Researcher: The target is a bacterial SHOCT domain-containing protein: MPSQWETFVDTLIAGGKQIAKDELKILISLSKEDANDFIRSQGEKLERYLDLLAAGQITKEEFELLVKDLKDLTEMRALELQVAAKASAQRLVAGVTKLIIEGLLKLV

The starting design is a 91-residue minibinder: SKKKKIKKFIKKLIKLFEELRKRAKSKNEKKYADLMIKSFKALLNGDKKKARKYYEESEKLLDEVSEDLLNFLLKNLFELFYEYLDIIIPN

A model of the two together, with the target as the first chain:
């Protein structure tokens, strides 16, 4: 059976969302496996919020607010965060850039 | 409006990569930044073909970008991504 998080991504795609399922999975996975403990904890929280949304326990609006809170905390620690090895940083940049480009291509 | 928010997002992305270009020290780093700027400008003009072409060319240069510039990108791209998440995941 697919995980709750895969079911959520499939639901987003079926509802007309423009983020590719694989790119979102990559972003979460790389955050959770980052060498920095703080980044890993942010990845785990993001995954938990996605699970709650997929289970119907929070709304899309609540999810967006929780993600914004994670972003705000990350900004406070951005200069202290150590990026993983160069190859991992390349994959993260490529993944986020692809999500942005593919999303914008569907909107233009 | 949504159209204004999309344009604002693209313009912020252009400004980010213009700053990357200023920080770039090698020819290939500057070329990577230039291609990304061209891609976002093409998006701003609605030219999907040019936007995809420039983006795909830029990806070939990403392994030439220094760790310092990758760290700069990670911080600023994540901030913009989350700020404009509602555009990428429309209701």
């Amino acid at each position: 059976m697919p995980s709750q998080w895969e079911t959520f991504v499939d639901t987003l795609i079926a509802g007309g969302k423009q983020i590719a399922k694989d790119e979102l999975k990559i972003l979460i996975s790389l955050s959770k496996e980052d060498a920095n403990d703080f980044i890993r904890s942010q990845g785990e929280k993001l995954e938990r919020y996605l699970d709650l949304l997929a289970a119907g326990q929070i709304t899309k609006e609540e999810f967006e607010l929780l993600v914004k809170d994670l972003k705000d905390l990350t900004e406070m620690r951005a200069l202290e965060l150590q990026v993983a090895a160069k190859a991992s940083a390349q994959r993260l940049v490529a993944g986020v850039t692809k999500l942005i480009i593919e999303g914008l291509l569907k909107l233009v | 409006s949504k159209k204004k928010k999309i344009k604002k997002f693209i313009k912020k992305l252009i400004k980010l990569f213009e700053e990357l270009r200023k920080r770039a020290k090698s020819k290939n780093e500057k070329k990577y930044a230039d291609l990304m700027i061209k891609s976002f400008k093409a998006l701003l003009n609605g030219d999907k073909k040019k936007a995809r072409k420039y983006y795909e060319e830029s990806e070939k240069l990403l392994d030439e970008v220094s760790e310092d510039l990758l760290n700069f990108l990670l911080k600023n791209l994540f901030e913009l991504f989350y700020e404009y998440l509602d555009i990428i995941i429309p209701n």

How does it sit?

Modeller: All structures and outcomes here are computed, not measured. The binder's four helices mainly engage the target's last helix. Binder F9, I10, L13, F40 and L43 gather around target I100, I101, L104 and L105, while binder L62, L70, L73 and L74 surround target V93. Binder Y55 lies over target T97, K98 and I101, and binder R52 forms a salt bridge with target E102.

Researcher: Tell me plainly whether F9N+L74D helps or harms binding.

Modeller: It harms predicted binding greatly. Binder F9 normally covers target I100 and L104, and binder L74 covers target A89, L92 and V93. With polar replacements, no reliable pose emerges. Burying them is probably costly, though the trial cannot apportion the blame.

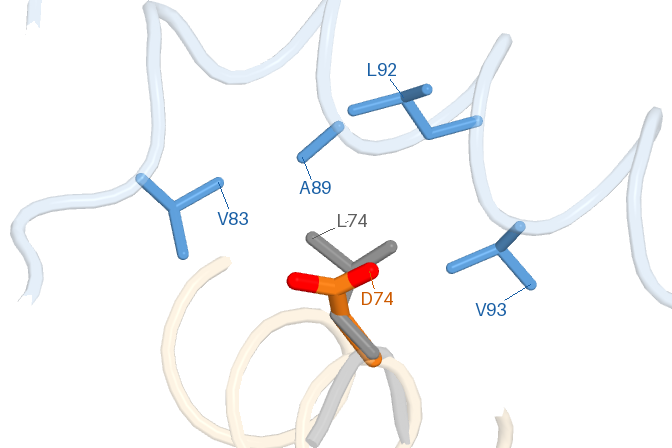
L74D laid onto the earlier pose, with the old side chain gray, the new one orange, and target V83, A89, L92 and V93 blue. Only one of the repeated predictions is pictured each time, with dashes for its possible hydrogen bonds; a bond that most other predictions lack is treated as absent in the text.

Researcher: Does I6W make the association less stable?

Modeller: No, predicted stability is about the same. The tryptophan in helix 1 keeps isoleucine's contact with target L107 and reaches target V108. That extra reach brings no clear benefit, so the starting design remains the reference.

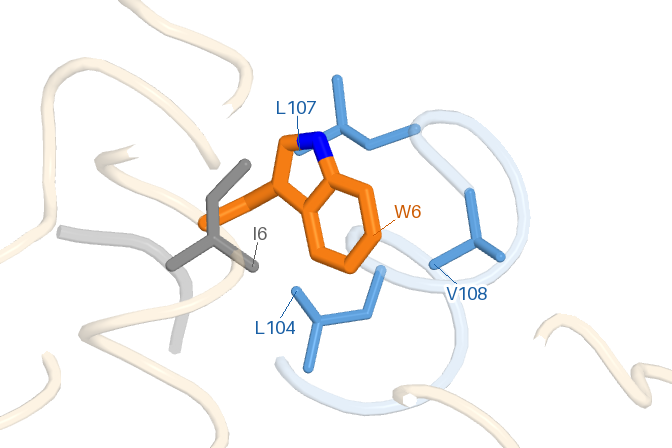
I6W beside target L104, L107 and V108.

Researcher: Imagine a version that differs from the reference only by I88W+N91K. How would its affinity compare?

Modeller: Its predicted affinity is comparable. Near the end of helix 4, binder I88 only grazes target L99 and I100, whereas tryptophan rests against target G103, L104 and L107. Binder position 91 loses a faint contact with target E64. Neither change is kept.

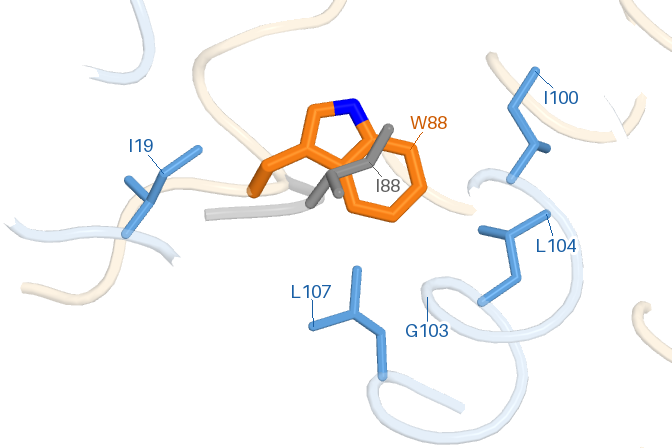
I88W near target G103, L104 and L107, with the old binder laid onto the new pose.

Researcher: Is the binder improved by L62Q+E79N?

Modeller: It appears not; predicted binding hardly moves. Binder Q62, in helix 3, trades nonpolar contact with target V93 and A94 for a hydrogen bond to the backbone of target Q90. Binder N79 removes a like charge near target E75 but loses contact with target K71. Gains and losses may cancel.

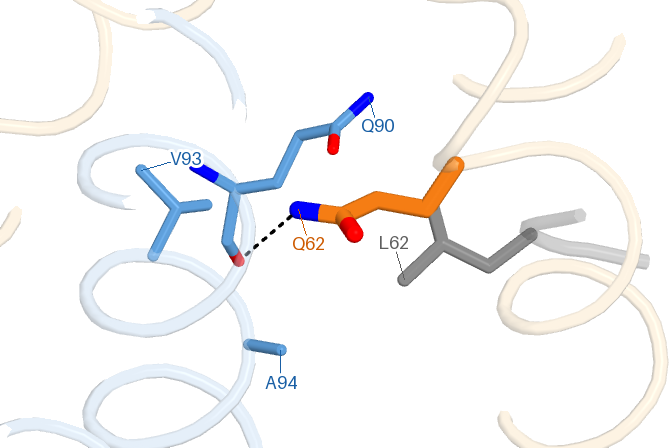
L62Q beside target Q90, V93 and A94.

Researcher: Suppose L62M were present. Would this be a poorer binder?

Modeller: No, it is predicted to be about as good. The flexible methionine keeps target A94 and exchanges target V93 for Q90, where its backbone also makes a hydrogen bond. The reference stays.

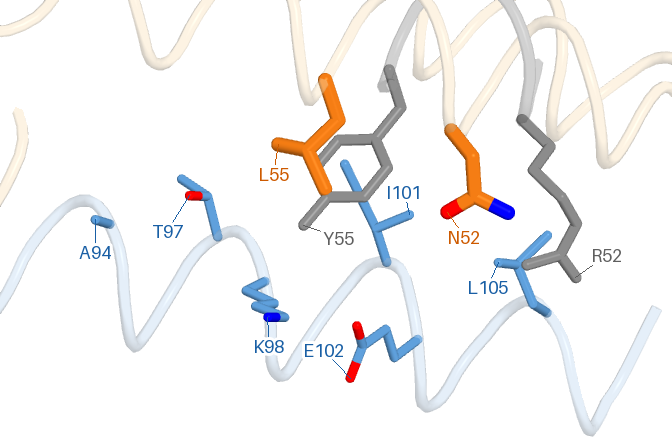
L62M beside target Q90, V93 and A94.

Researcher: Tell me plainly whether R52N+Y55L helps or harms.

Modeller: It harms predicted binding severely. These helix 3 changes remove the arginine paired with target E102 and the ring covering target T97, K98 and I101. No dependable pose remains, and either change, or their combination, could be responsible.

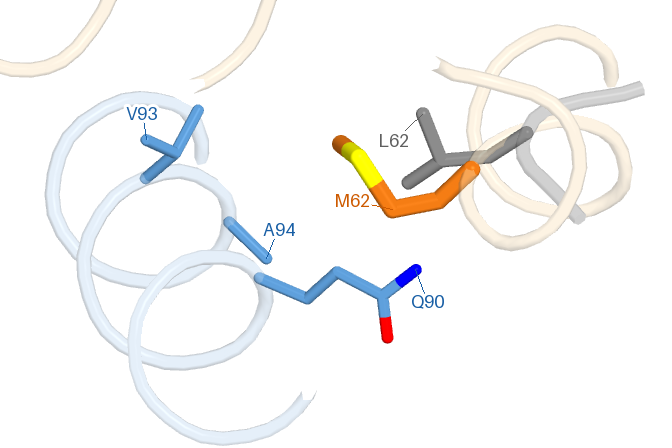
Y55L and R52N beside target T97, K98, I101 and E102.

Researcher: Does D63Y make the association less stable?

Modeller: No, modelled stability is much the same. At the end of helix 3, binder D63 bonds through its backbone to target K86. Tyrosine leans on target Q90 instead, apparently an even trade, and is not kept.

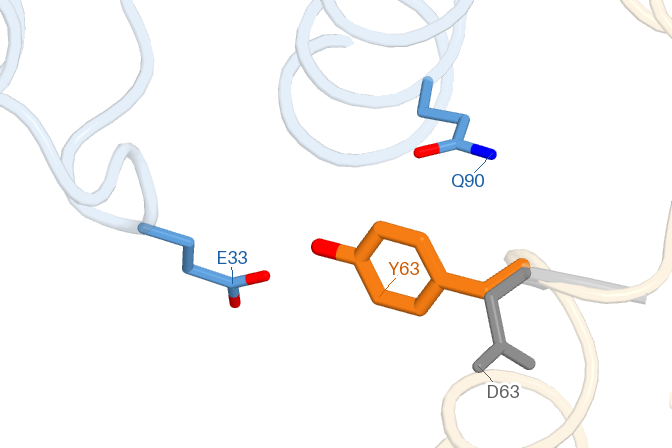
D63Y with target E33 and Q90, the old binder laid onto the new pose.

Researcher: Imagine the reference with only L62R+L73F added. How would its affinity compare?

Modeller: Its predicted affinity is lower. Binder R62 hydrogen-bonds to target Q90 and keeps A94 but leaves V93, while binder F73 still touches target V93. The pose shifts, separating binder L70 from target K86 and binder L74 from target V93. The larger side chains may unsettle their neighbours, but neither is isolated here.

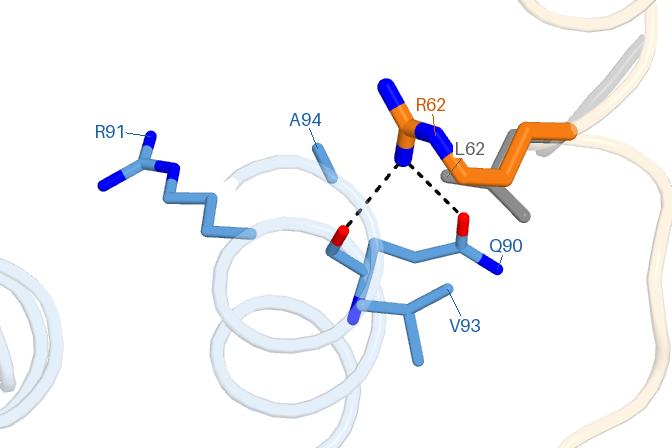
L62R near target Q90, R91, V93 and A94, with the old binder laid onto the new pose.

Researcher: Is the binder improved by D86E?

Modeller: It appears so, with a large predicted gain. Binder D86, in helix 4, has no consistent partner, whereas glutamate reaches target V67. The pose shifts: binder N71 meets target Q82 and hydrogen-bonds to the backbone of target V83, although binder F40 leaves target L104 and binder L62 leaves target V93. With charge unchanged, the extra methylene plausibly permits a better overall seating. The D86E design becomes the reference.

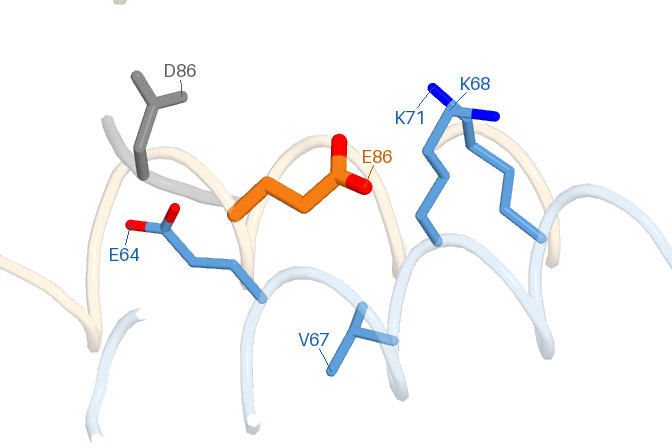
D86E beside target E64, V67, K68 and K71.

Researcher: Suppose L70V were present. Would this be a poorer binder?

Modeller: No, it is expected to bind about as well. Early in helix 4, the shorter valine gives up target K86 but retains target A89, Q90 and V93. A smaller hydrophobic residue seems sufficient, though the reference keeps leucine.

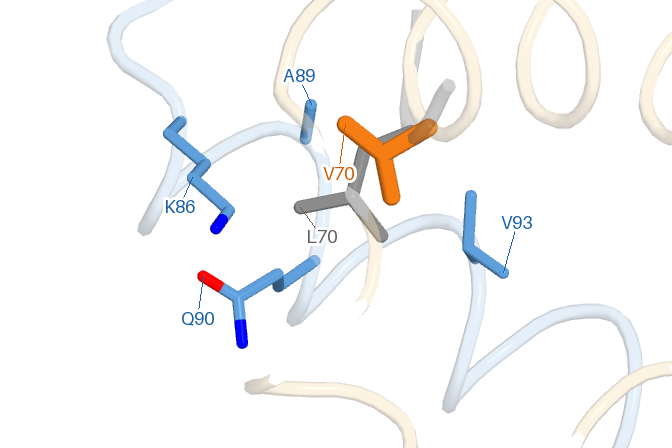
L70V beside target K86, A89, Q90 and V93.

Researcher: Plainly, does L70E+I88F help or harm?

Modeller: It harms predicted binding greatly. In the reference, binder L70 lies against target K86, A89, Q90 and V93, and binder I88 against target I19. The variant has no trustworthy pose. A charge beside target A89 and V93 is a plausible cause, but the phenylalanine may contribute.

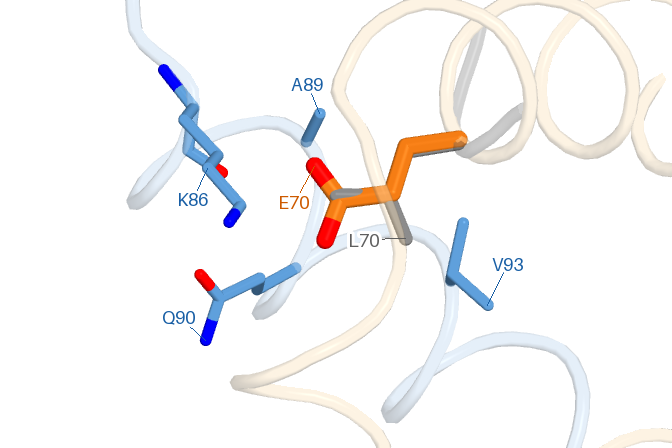
L70E laid onto the earlier pose, near target K86, A89, Q90 and V93.

Researcher: Does Y55M make the association less stable?

Modeller: No, computed stability is about the same. Methionine loses tyrosine's hydrogen bonds to target T97 and the backbone of target K98, yet still rests on target K98 and I101. That suggests nonpolar coverage is enough here. The reference keeps tyrosine.

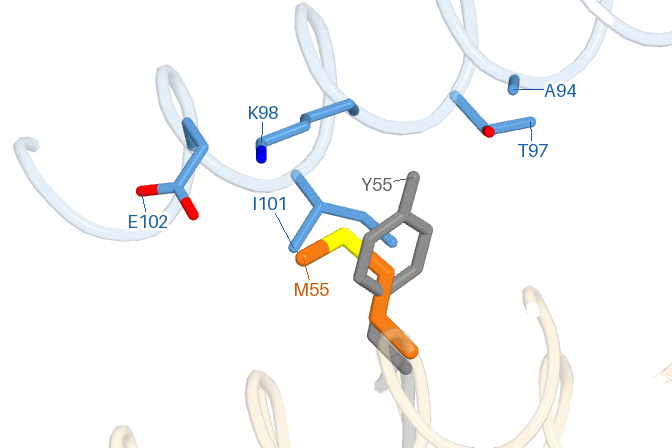
Y55M beside target T97, K98 and I101.

Researcher: Imagine a version differing only by L70V+L73W. How would its affinity compare?

Modeller: Its predicted affinity is far lower. Binder W73 extends from target V93 to T97, while binder V70 holds only target A89 and Q90, and binder D63 loses its backbone bond to target K86. Since L70V alone is tolerated, the tryptophan is implicated, at least alongside valine. Its bulk may crowd the cluster around target V93.

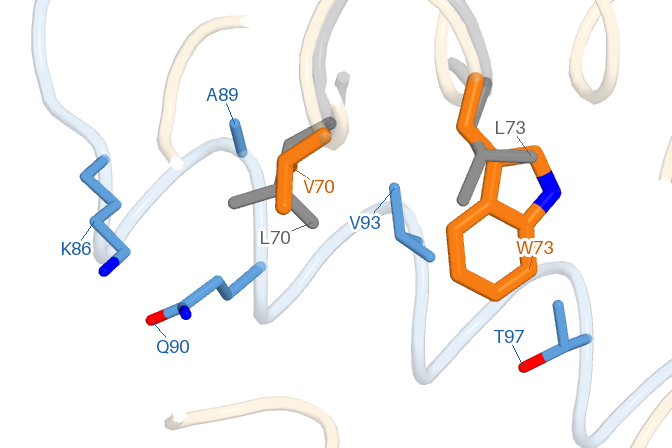
L70V and L73W beside target K86, A89, Q90, V93 and T97.

Researcher: Is the binder improved by F78Y+Y82D?

Modeller: It appears not; predicted binding worsens sharply. In the reference, binder F78 touches target L81, and binder Y82 lies across target V67, L70 and K71 while hydrogen-bonding to target Q42. Neither replacement holds a lasting contact. Helix 4 probably loses an important grip, though the share of each change is unknown.

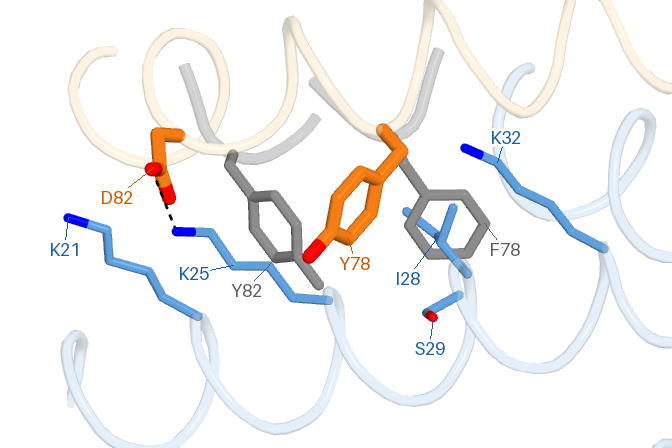
F78Y and Y82D with target K21, K25, I28, S29 and K32, the old binder laid onto the new pose.

Researcher: Suppose L73G+Y84D were present. Would this be a poorer binder?

Modeller: Yes, a much poorer one in the predictions, with no reliable pose. Glycine removes the side chain touching target V93 and may weaken helix 4. Aspartate puts a charge where tyrosine brushes target I19, G103 and L104. Either could be costly.

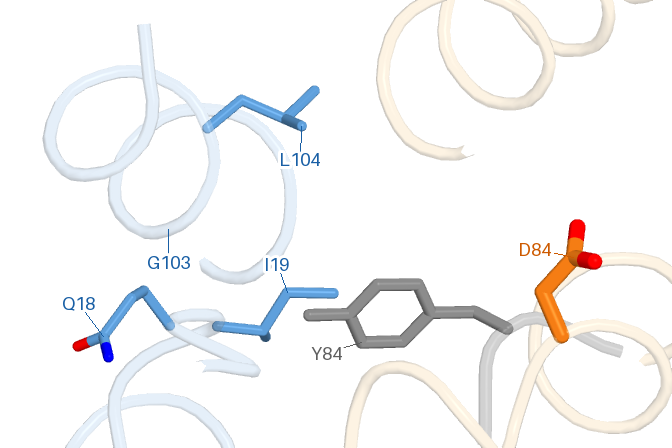
Y84D beside target Q18, I19, G103 and L104.

Researcher: Tell me plainly whether F40M helps or harms.

Modeller: Neither, really, as modelled. Binder F40, in helix 2, rests on target I101, which methionine only skims. The ring appears dispensable if the side chain stays hydrophobic, but the change is not kept.

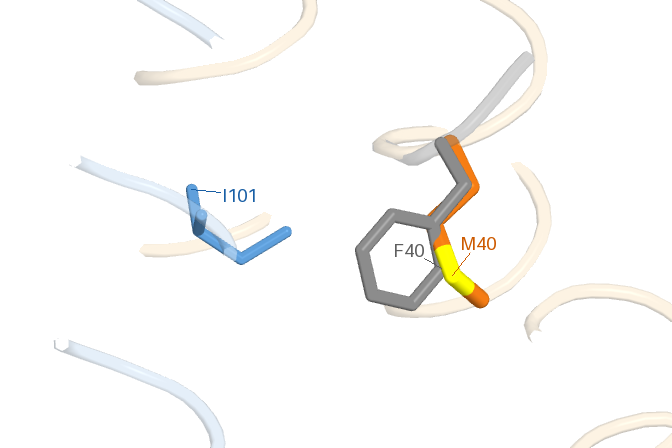
F40M beside target I101.

Researcher: Does K75A+P90I make the association less stable?

Modeller: No, the association is predicted to become more stable. Binder K75 lies against target L81, whereas alanine only grazes target T74 and L81. At the end of helix 4, binder I90 keeps proline's contact with target E64 and adds target F63, and the backbone of binder N91 bonds to target K17. Added hydrophobic contact or a more regular helix could explain the gain. Both changes enter the reference, with the credit unresolved.

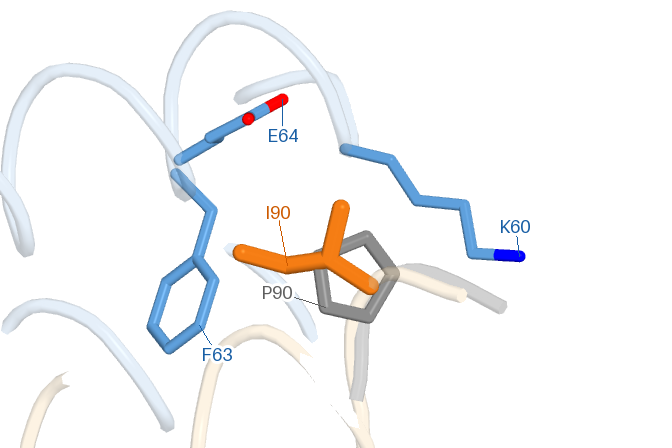
P90I beside target K60, F63 and E64.

Researcher: Imagine this reference with only R52M added. How would its affinity compare?

Modeller: Its predicted affinity is roughly unchanged. Methionine gives up the salt bridge to target E102 and makes only glancing contact with target E102 and L105. The charge pair therefore seems unnecessary here, though the reference keeps arginine.

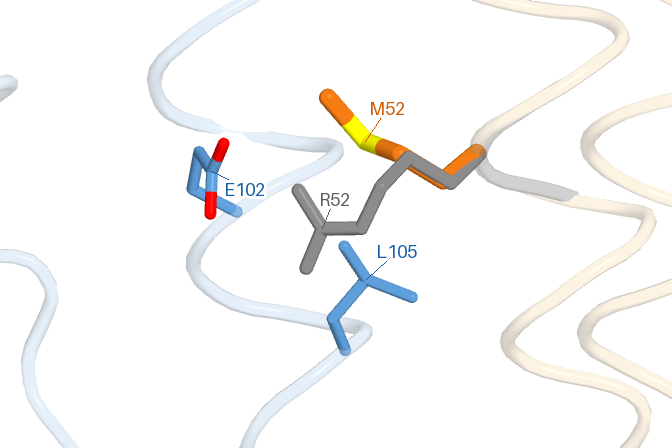
R52M beside target E102 and L105.

Researcher: Which design is best overall?

Modeller: The one carrying K75A+D86E+P90I, which has a confidently modelled interface and is predicted to bind far better than the start: SKKKKIKKFIKKLIKLFEELRKRAKSKNEKKYADLMIKSFKALLNGDKKKARKYYEESEKLLDEVSEDLLNFLLANLFELFYEYLEIIIIN

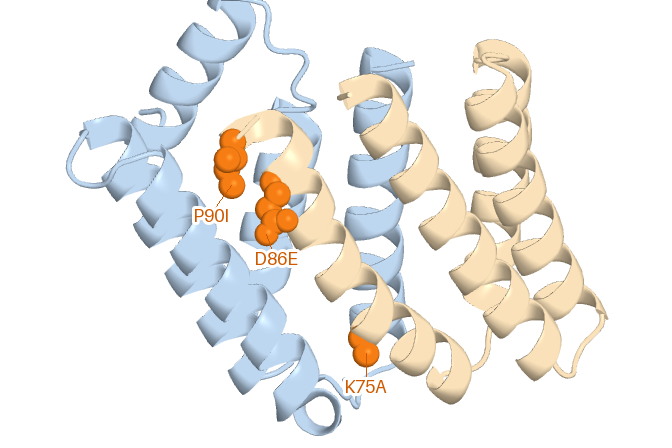
The whole final complex, with the target pale blue, the binder pale orange, and the side chains changed by K75A+D86E+P90I as orange spheres.

Researcher: What does this target want from a binder?

Modeller: The predictions favor hydrophobic coverage along its last helix. Binder F9, I10, L13, F40 and L43 cover target I100, I101, L104 and L105, and binder L70, L73 and L74 enclose target V93. Valine is tolerated at binder position 70, as is methionine at 40, 52, 55 or 62, each taken singly.

They also favor a binder helix 4 that reaches the rest of the target. Aromatic F78, F81 and Y82 on the binder meet target residues including I39, L46 and V67, and binder N71 bonds to the backbone of target V83. Glutamate at binder position 86 gives the clearest single gain, although its contact with target V67 is not evident in the final design. Alanine at binder position 75 and isoleucine at 90 are favored as a pair.

The predictions argue against acidic residues at binder positions 70, 74, 82 and 84, glycine or large aromatics at 73, and R52N+Y55L. Those warnings all come from paired changes, so they are less certain for any one residue. Extra contact alone, as with tryptophan at binder position 6, need not improve predicted binding.